# Side-chain changes in a nanobody designed against a DUF503 protein

The target was a DUF503 domain-containing protein from Dactylosporangium.

Target sequence: MYTGTAVFDLLLPDDSRSLKAKRSYVRPLIAYLRKFEVSVAEVGALDLTGRTEVGIAVVAAEAAHVREVLDTCERAVAGRPEFELLSVRRRLHGGDDE

Starting nanobody, numbered sequentially like the target: QVQLQESGGGLVQAGDSLRLSCAASGRTLEDYFVGWFRQAPGKEREFVAGIRLSSGITHYADFVKGRFTISRDNVKNTVYLQMNSLKPEDTAVYYCAANDTDEVTGRDTVFAYWGQGTQVTVSS

Computed backbone of the complex, before any changes:
Amino acid sequence: MYTGTAVFDLLLPDDSRSLKAKRSYVRPLIAYLRKFEVSVAEVGALDLTGRTEVGIAVVAAEAAHVREVLDTCERAVAGRPEFELLSVRRRLHGGDDE
Amino acid sequence: QVQLQESGGGLVQAGDSLRLSCAASGRTLEDYFVGWFRQAPGKEREFVAGIRLSSGITHYADFVKGRFTISRDNVKNTVYLQMNSLKPEDTAVYYCAANDTDEVTGRDTVFAYWGQGTQVTVSS
Repeated sequence: MYTGTAVFDLLLPDDSRSLKAKRSYVRPLIAYLRKFEVSVAEVGALDLTGRTEVGIAVVAAEAAHVREVLDTCERAVAGRPEFELLSVRRRLHGGDDE
Repeated sequence: QVQLQESGGGLVQAGDSLRLSCAASGRTLEDYFVGWFRQAPGKEREFVAGIRLSSGITHYADFVKGRFTISRDNVKNTVYLQMNSLKPEDTAVYYCAANDTDEVTGRDTVFAYWGQGTQVTVSS
């Protein structure tokens, strides 16, 4: 069993000046990422109006499948014009490498 | 150890195209993120574009989206930056950098390996 995680650190548009405005940018992204069969949530910068950290997690039998799902999510986030992607931190865990 | 060498800079006119190359020597780093940064005189160094070498996933700063394309040639261990529709504000020294962790970032302080830079000058 392999697990993968990623945290996307994102800068929001200049007009995101309230937590309500921020949610209008973040909610559609979370809904879109959820379609890739990942667990997804805002995991940081919760009280900041101009920034967010969105986390994903996936489990699969093979490490290659975990990498493919993480790649799909990264590509999707990187292609969003409304966000500036400040960083992506990815981790892959599990398996017995025997 | 990775050593990086930029090439392809020069003097061009506004609207022209230019292709920068970043040749890497040493180990091939299939999990590394390679980025282009630029620094104009009197300004902070800023992220331009990057590529995750293992997947080919590309990342672009907002100011260059649609004009610049980053690509790779794994056989030549080389990353390219194709710059189209150049503007005078694109004038800068362009640096190639590699991050030897699995973090993708536009923060220059995270990158462990840097080239010496290549000058791009765009006249109006």

All structures and binding effects described here were computed, not measured.

## Trial 1: Binder position 52

Carrying p.Arg52Asn, the predicted complex appeared far less stable than the parent, the best design so far. In CDR2, Arg52 had formed a salt bridge with Glu74 on a target helix and lain against target Arg90, despite their like charges. The variant could not be placed reliably, perhaps because asparagine lacks arginine's reach and broad, charged tip.

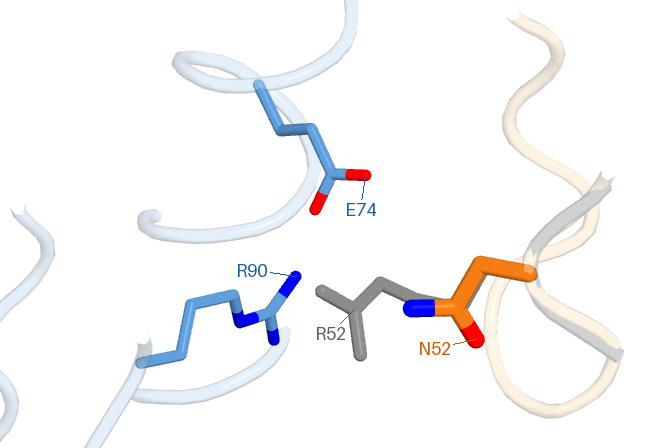
p.Arg52Asn overlaid on the parent's pose near target Glu74 and Arg90, with the old side chain gray, the new one orange and target residues blue. Throughout, dashed lines are the polar contacts of just the one model drawn; the text counts only contacts that most of the models share.

## Trial 2: Binder position 106

Computed ranking of p.Gly106Arg placed it above the parent, and it was carried forward. Gly106, in CDR3, had offered only a backbone hydrogen bond to Leu86 on a target strand. Arginine kept this, added a salt bridge to target Glu84 and a hydrogen bond to the Leu85 backbone, and rested against Glu84 and Leu86. Its length and charge probably let it exploit a surface that glycine had left unused.

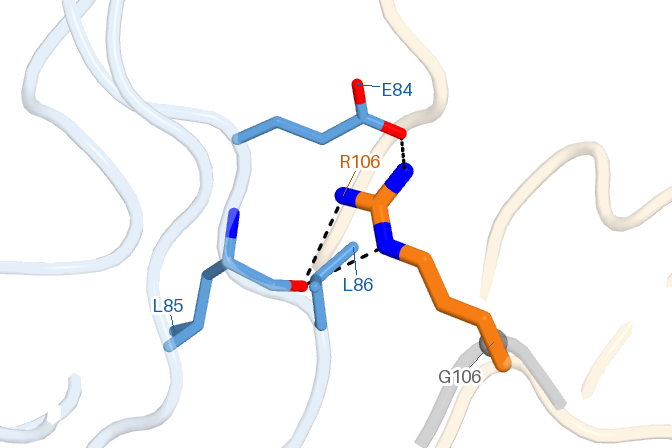
p.Gly106Arg beside target Glu84, Leu85 and Leu86.

## Trial 3: Binder positions 102, 103 and 105

As for p.Asp102Glu, p.Glu103Phe and p.Thr105Ser, the binder was predicted to bind better, and became the new parent. Glu102 gained a backbone hydrogen bond with target Arg90, extending CDR3's pairing along the strand. Phe103 covered target Ser87 as well as Arg89, as a flat ring can, while Ser105 stayed peripheral. Elsewhere, binder His59 shifted its packing from target Glu74 to Leu85, and binder Arg52 and Val104 lost some packing. No single mutation could be credited.

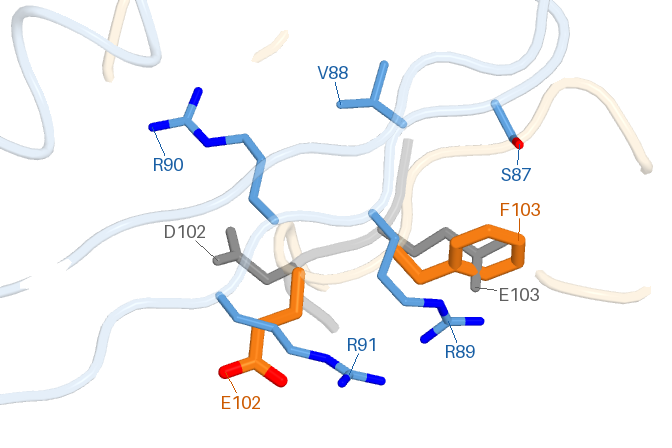
p.Glu103Phe and p.Asp102Glu along target Ser87, Val88, Arg89, Arg90 and Arg91.

## Trial 4: Binder positions 57, 102 and 106

Computationally, the binder carrying p.Ile57Thr, p.Glu102Gly and p.Arg106Gly bound very unfavorably compared with the parent. Its position on the target was uncertain. Ile57, in CDR2, had nestled against helix residues Asp71, Glu74 and Arg75. A smaller side chain there, two flexible glycines in CDR3 and removal of the bridge to target Glu84 may all have contributed.

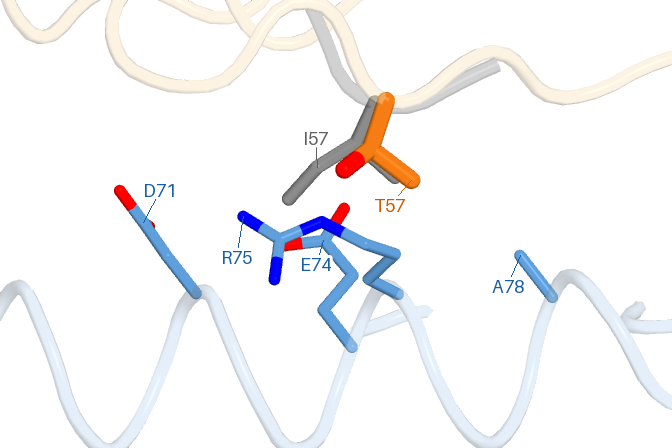
p.Ile57Thr near target Asp71, Glu74, Arg75 and Ala78.

## Trial 5: Binder position 104

Carrying p.Val104Pro, the modelled complex appeared much less stable than the parent. Val104 had shared a backbone hydrogen bond with target Val88. Proline has no amide hydrogen and restricts backbone shape, so it plausibly disrupted the strand pairing, although no dependable pose emerged to show this.

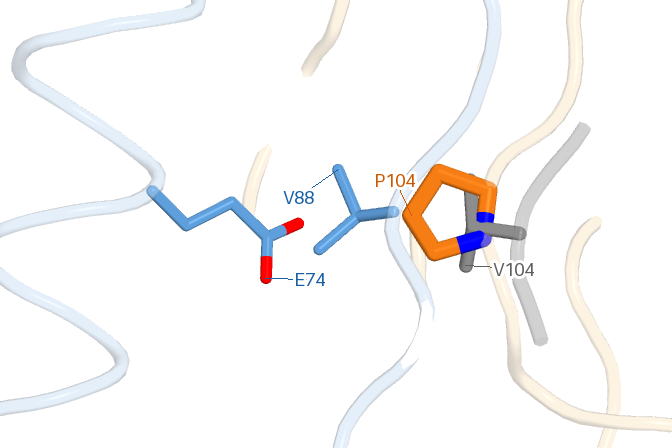
p.Val104Pro with target Glu74 and Val88.

## Trial 6: Binder position 55

Scoring of p.Ser55Leu placed its predicted binding far below the parent's. Ser55, in CDR2, had hydrogen-bonded to target Arg75 through its backbone, and the variant had no well-defined placement. Leucine could in principle make the same bond, so that contact did not explain the result. A hydrophobic side chain may be ill suited to this charged patch.

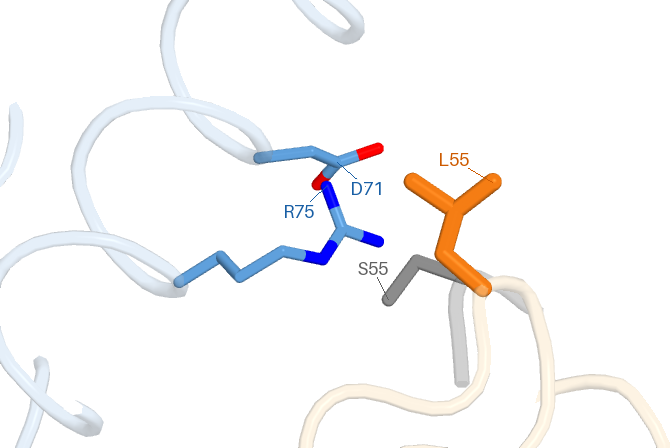
p.Ser55Leu near target Asp71 and Arg75.

## Trial 7: Binder positions 99, 102 and 106

As for p.Asn99Arg, p.Glu102Gly and p.Arg106Gly, the binder was predicted to bind far worse. No trustworthy arrangement was found. Asn99, in CDR3, had made no consistent contact with the target. The two glycines were shared with trial 4, making a looser loop and the missing bridge to target Glu84 plausible causes, though Arg99 could not be excluded.

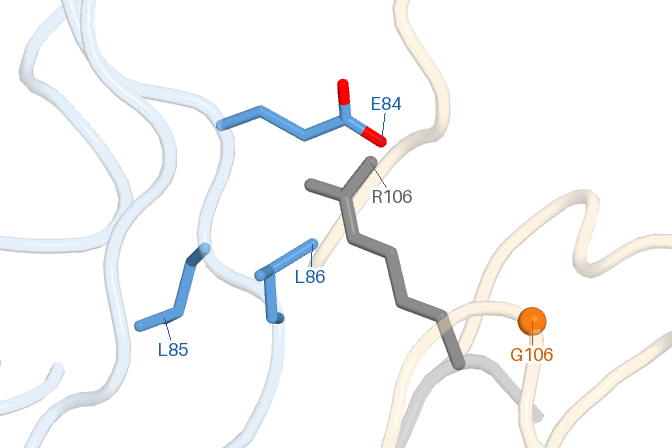
p.Arg106Gly beside target Glu84, Leu85 and Leu86.

## Trial 8: Binder position 52

Computationally, the binder carrying p.Arg52Phe bound far less favorably than the parent. Its orientation was unresolved. An aromatic ring might stack against target Arg90, but cannot form a salt bridge with Glu74. Bulk alone apparently could not replace arginine.

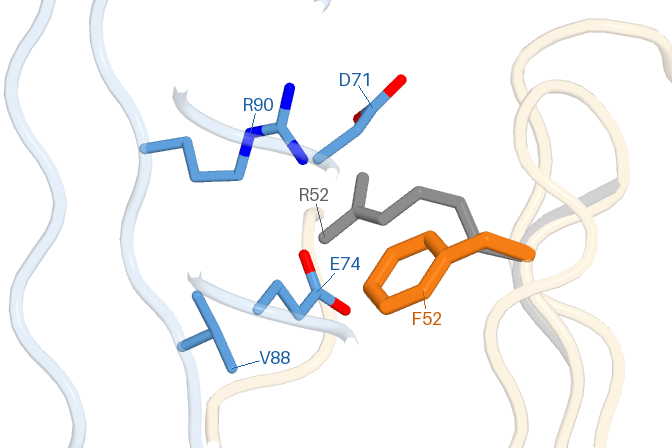
p.Arg52Phe overlaid on the parent's pose near target Asp71, Glu74, Val88 and Arg90.

## Trial 9: Binder positions 52, 104 and 106

Carrying p.Arg52Lys, p.Val104Ile and p.Arg106Thr, the computed complex appeared far less stable than the parent. Lys52 still bridged to target Glu74 but no longer lay against Arg90, and binder Glu102 lost its backbone bond to that residue. Ile104 preserved the bond to target Val88. Thr106 held target Leu86 but gave up Glu84 and Leu85. Both ends of the strand pairing had thus lost contacts, a likely source of the decline.

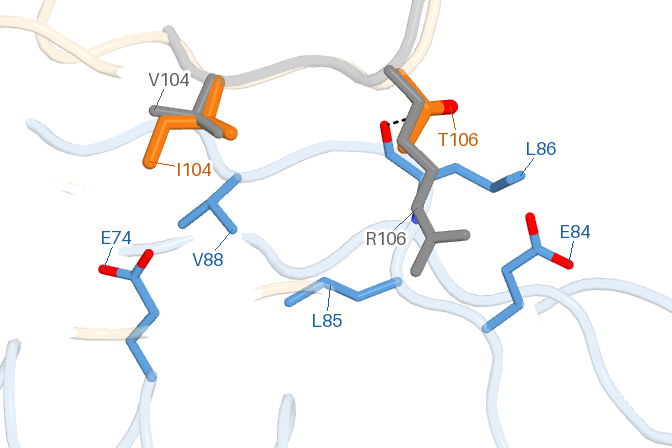
p.Arg106Thr and p.Val104Ile with target Glu74, Glu84, Leu85, Leu86 and Val88.

## Trial 10: Binder positions 55, 103 and 106

Computed ranking of p.Ser55Arg, p.Phe103Thr and p.Arg106Gly put the variant far below the parent. Arg55 added a salt bridge to target Asp71, and binder Glu102 exchanged its backbone bond with target Arg90 for a salt bridge. However, Thr103 only grazed the strand, and Gly106 retained just the backbone bond to target Leu86. The new ion pairs apparently did not offset the losses along CDR3.

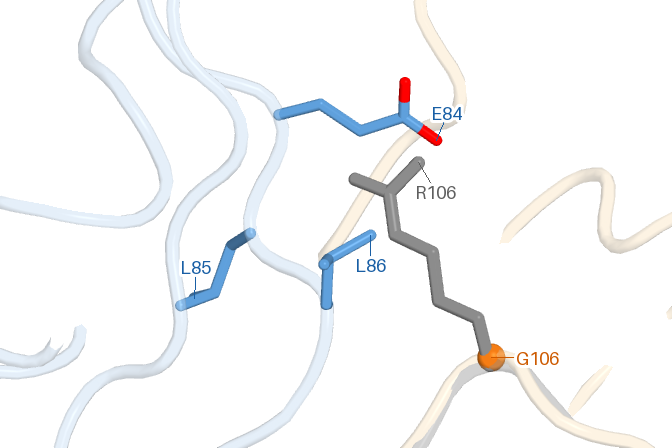
p.Arg106Gly with target Glu84, Leu85 and Leu86.

## Trial 11: Binder positions 52 and 105

As for p.Arg52Asp and p.Ser105Tyr, predicted binding ended up much worse. The variant could not be positioned with confidence. Aspartate put a negative charge where arginine had paired with target Glu74, inviting repulsion. Tyrosine added bulk where serine had just brushed target Leu86 and Ser87, but its effect could not be separated.

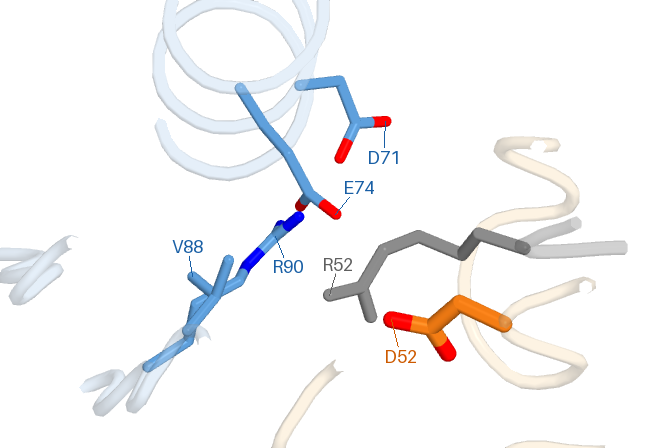
p.Arg52Asp near target Asp71, Glu74, Val88 and Arg90.

## Trial 12: Binder positions 55, 57 and 106

Computationally, the binder carrying p.Ser55Asn, p.Ile57Arg and p.Arg106Lys bound very unfavorably relative to the parent. No reliable pose was available to explain why. Arg57 replaced a compact hydrophobic group with a positive charge near target Arg75, while Lys106 kept its charge but offered fewer hydrogen-bonding options. The role of Asn55 was unclear.

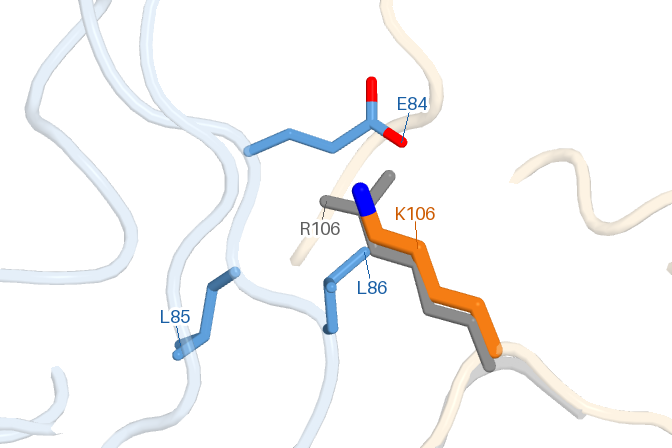
p.Arg106Lys overlaid on the parent's pose beside target Glu84, Leu85 and Leu86.

## Trial 13: Binder positions 102, 103 and 106

Carrying p.Glu102Gly, p.Phe103Glu and p.Arg106Gly, the predicted complex appeared less stable than the parent. Glu103 formed a salt bridge with target Arg89 but left Ser87 uncovered. The glycines lost the backbone bonds to target Arg90 and Leu86, and the bridge to Glu84 disappeared. The same glycines had accompanied larger declines in trials 4 and 7, suggesting that the other mutations mattered too.

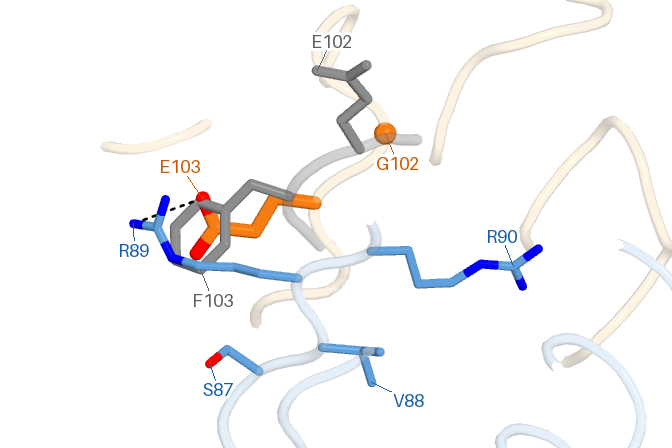
p.Phe103Glu and p.Glu102Gly along target Ser87, Val88, Arg89 and Arg90.

## Trial 14: Binder positions 57, 103 and 106

Scoring of p.Ile57Glu, p.Phe103Leu and p.Arg106Ile left predicted binding far below the parent's. The binding geometry remained uncertain. Glu57 brought negative charge toward target Asp71 and Glu74, Leu103 lacked the flat ring, and Ile106 could not pair with target Glu84. Any of these might have been responsible.

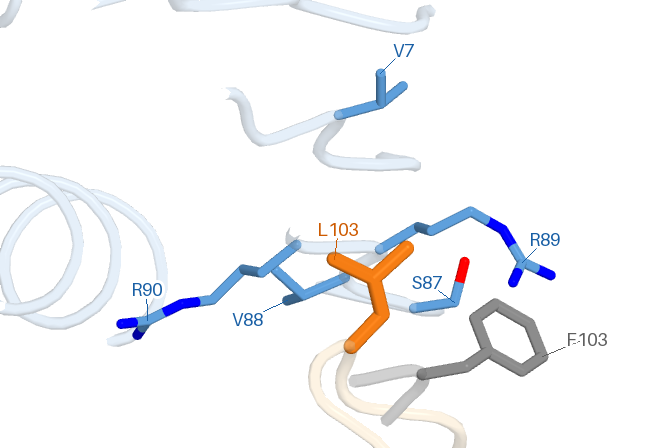
p.Phe103Leu overlaid on the parent's pose near target Val7, Ser87, Val88, Arg89 and Arg90.

## Trial 15: Binder positions 57 and 104

As for p.Ile57Thr and p.Val104Ile, the binder was expected to bind worse than the parent. Thr57 stayed against target Glu74 and Arg75 and gained a hydrogen bond to the latter, but lost Asp71, which binder Ser55 now touched. Ile104 kept the backbone bond to target Val88. The polar contact may have been a poor trade for isoleucine's nonpolar surface, though Ile104 could also have contributed.

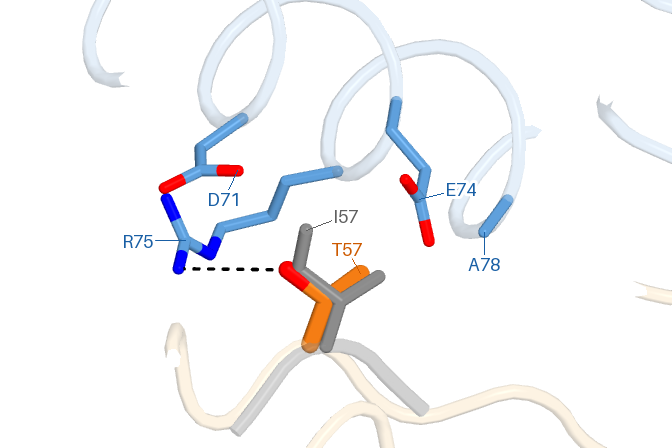
p.Ile57Thr with target Asp71, Glu74, Arg75 and Ala78.

## Trial 16: Binder position 105

Computationally, the binder carrying p.Ser105Gly bound much less favorably than the parent. Both residues only skimmed target Leu86 and Ser87, so the contacts did not account for the difference. Glycine may have made the backbone too flexible between binder residues 104 and 106, both of which bonded to the target strand.

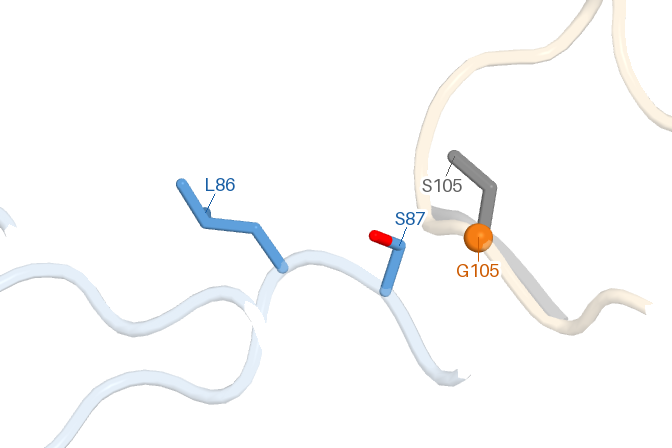
p.Ser105Gly beside target Leu86 and Ser87.

## Trial 17: Binder position 52

Carrying p.Arg52Lys, the modelled complex appeared far less stable than the parent. Lysine preserved the salt bridge to target Glu74. As in trial 9, however, packing against target Arg90 vanished, along with binder Glu102's backbone bond to it. Charge alone therefore seemed insufficient: arginine's flat guanidinium group probably helped engage helix and strand together.

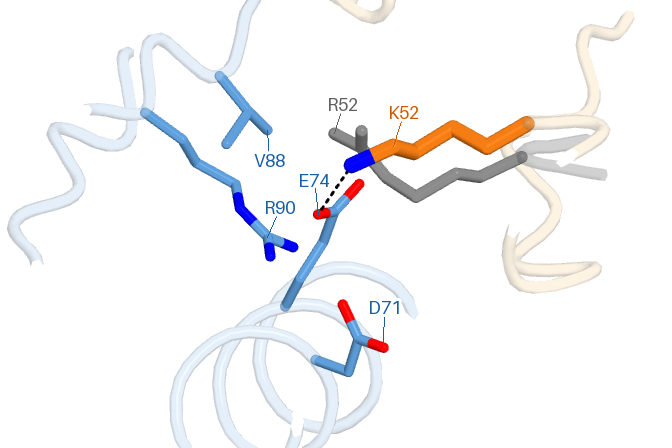
p.Arg52Lys near target Asp71, Glu74, Val88 and Arg90.

## Trial 18: Binder positions 58, 104 and 106

Computed ranking of p.Thr58Ile, p.Val104Ile and p.Arg106Ser placed the variant below the parent. In CDR2, Ile58 remained at the fringe of target Ala78, and in CDR3, Ile104 still bonded to target Val88. Ser106 kept only the backbone bond to target Leu86. Losing arginine's reach to Glu84 and Leu85 was the most evident explanation, although it was not isolated.

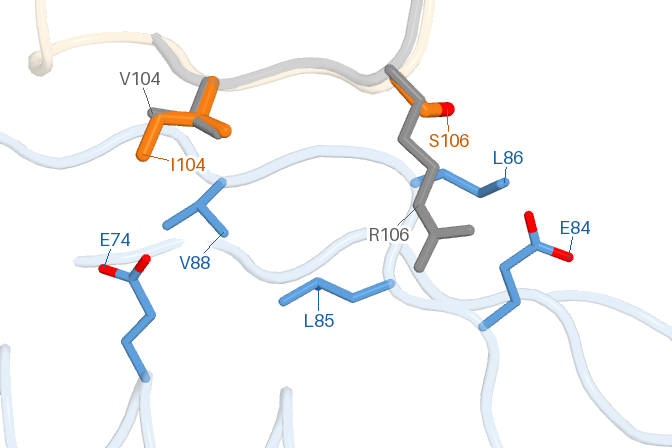
p.Arg106Ser and p.Val104Ile with target Glu74, Glu84, Leu85, Leu86 and Val88.

## Trial 19: Binder positions 100 and 107

As for p.Asp100Arg and p.Arg107Phe, the binder was predicted to bind better, and both CDR3 mutations were kept. Position 100 had no persistent target contact before or after. Arg107 had sat near the like-charged target Arg51, whereas Phe107 lightly touched target Leu86. Binder Arg52 also regained packing against target Glu74. Relief of repulsion was a plausible cause, but neither mutation was tested alone.

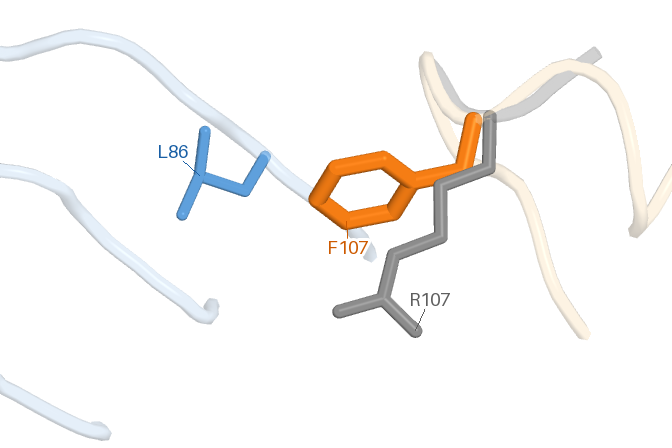
p.Arg107Phe beside target Leu86.

## The resulting design and the target's preferences

The best design came from trial 19. It carried p.Asp100Arg, p.Asp102Glu, p.Glu103Phe, p.Thr105Ser, p.Gly106Arg and p.Arg107Phe, had a confidently modelled interface, and was predicted to bind far better than the starting nanobody.

Final sequence: QVQLQESGGGLVQAGDSLRLSCAASGRTLEDYFVGWFRQAPGKEREFVAGIRLSSGITHYADFVKGRFTISRDNVKNTVYLQMNSLKPEDTAVYYCAANRTEFVSRFDTVFAYWGQGTQVTVSS

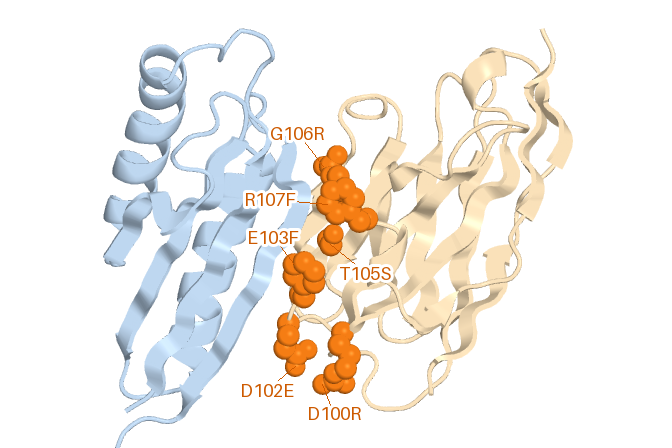
The whole final complex, with the target pale blue, the binder pale orange and side chains that differ from the start shown as orange spheres.

The predictions favored a binder that engaged a helix and a strand of the target together. At the helix, they favored arginine at binder position 52, bridging to target Glu74 while lying against Arg90; even lysine fell far short. The best design also retained hydrophobic Ile57 against target Asp71, Glu74 and Arg75, His59 hydrogen-bonded to Glu74, and a small, polar serine at 55.

Along the strand, they favored backbone hydrogen bonds from binder positions 102, 104 and 106 to target Arg90, Val88 and Leu86. Arginine at 106, reaching target Glu84, was the only gain traced to a single mutation. Phenylalanine at 103, covering target Ser87 and Arg89, and an uncharged residue at 107 were supported only in combination with other changes.

The predictions argued against replacing either Arg52 or Arg106, and against leucine at 55, proline at 104 and glycine at 105. New salt bridges elsewhere did not rescue variants that had given up backbone pairing and packing along the target strand.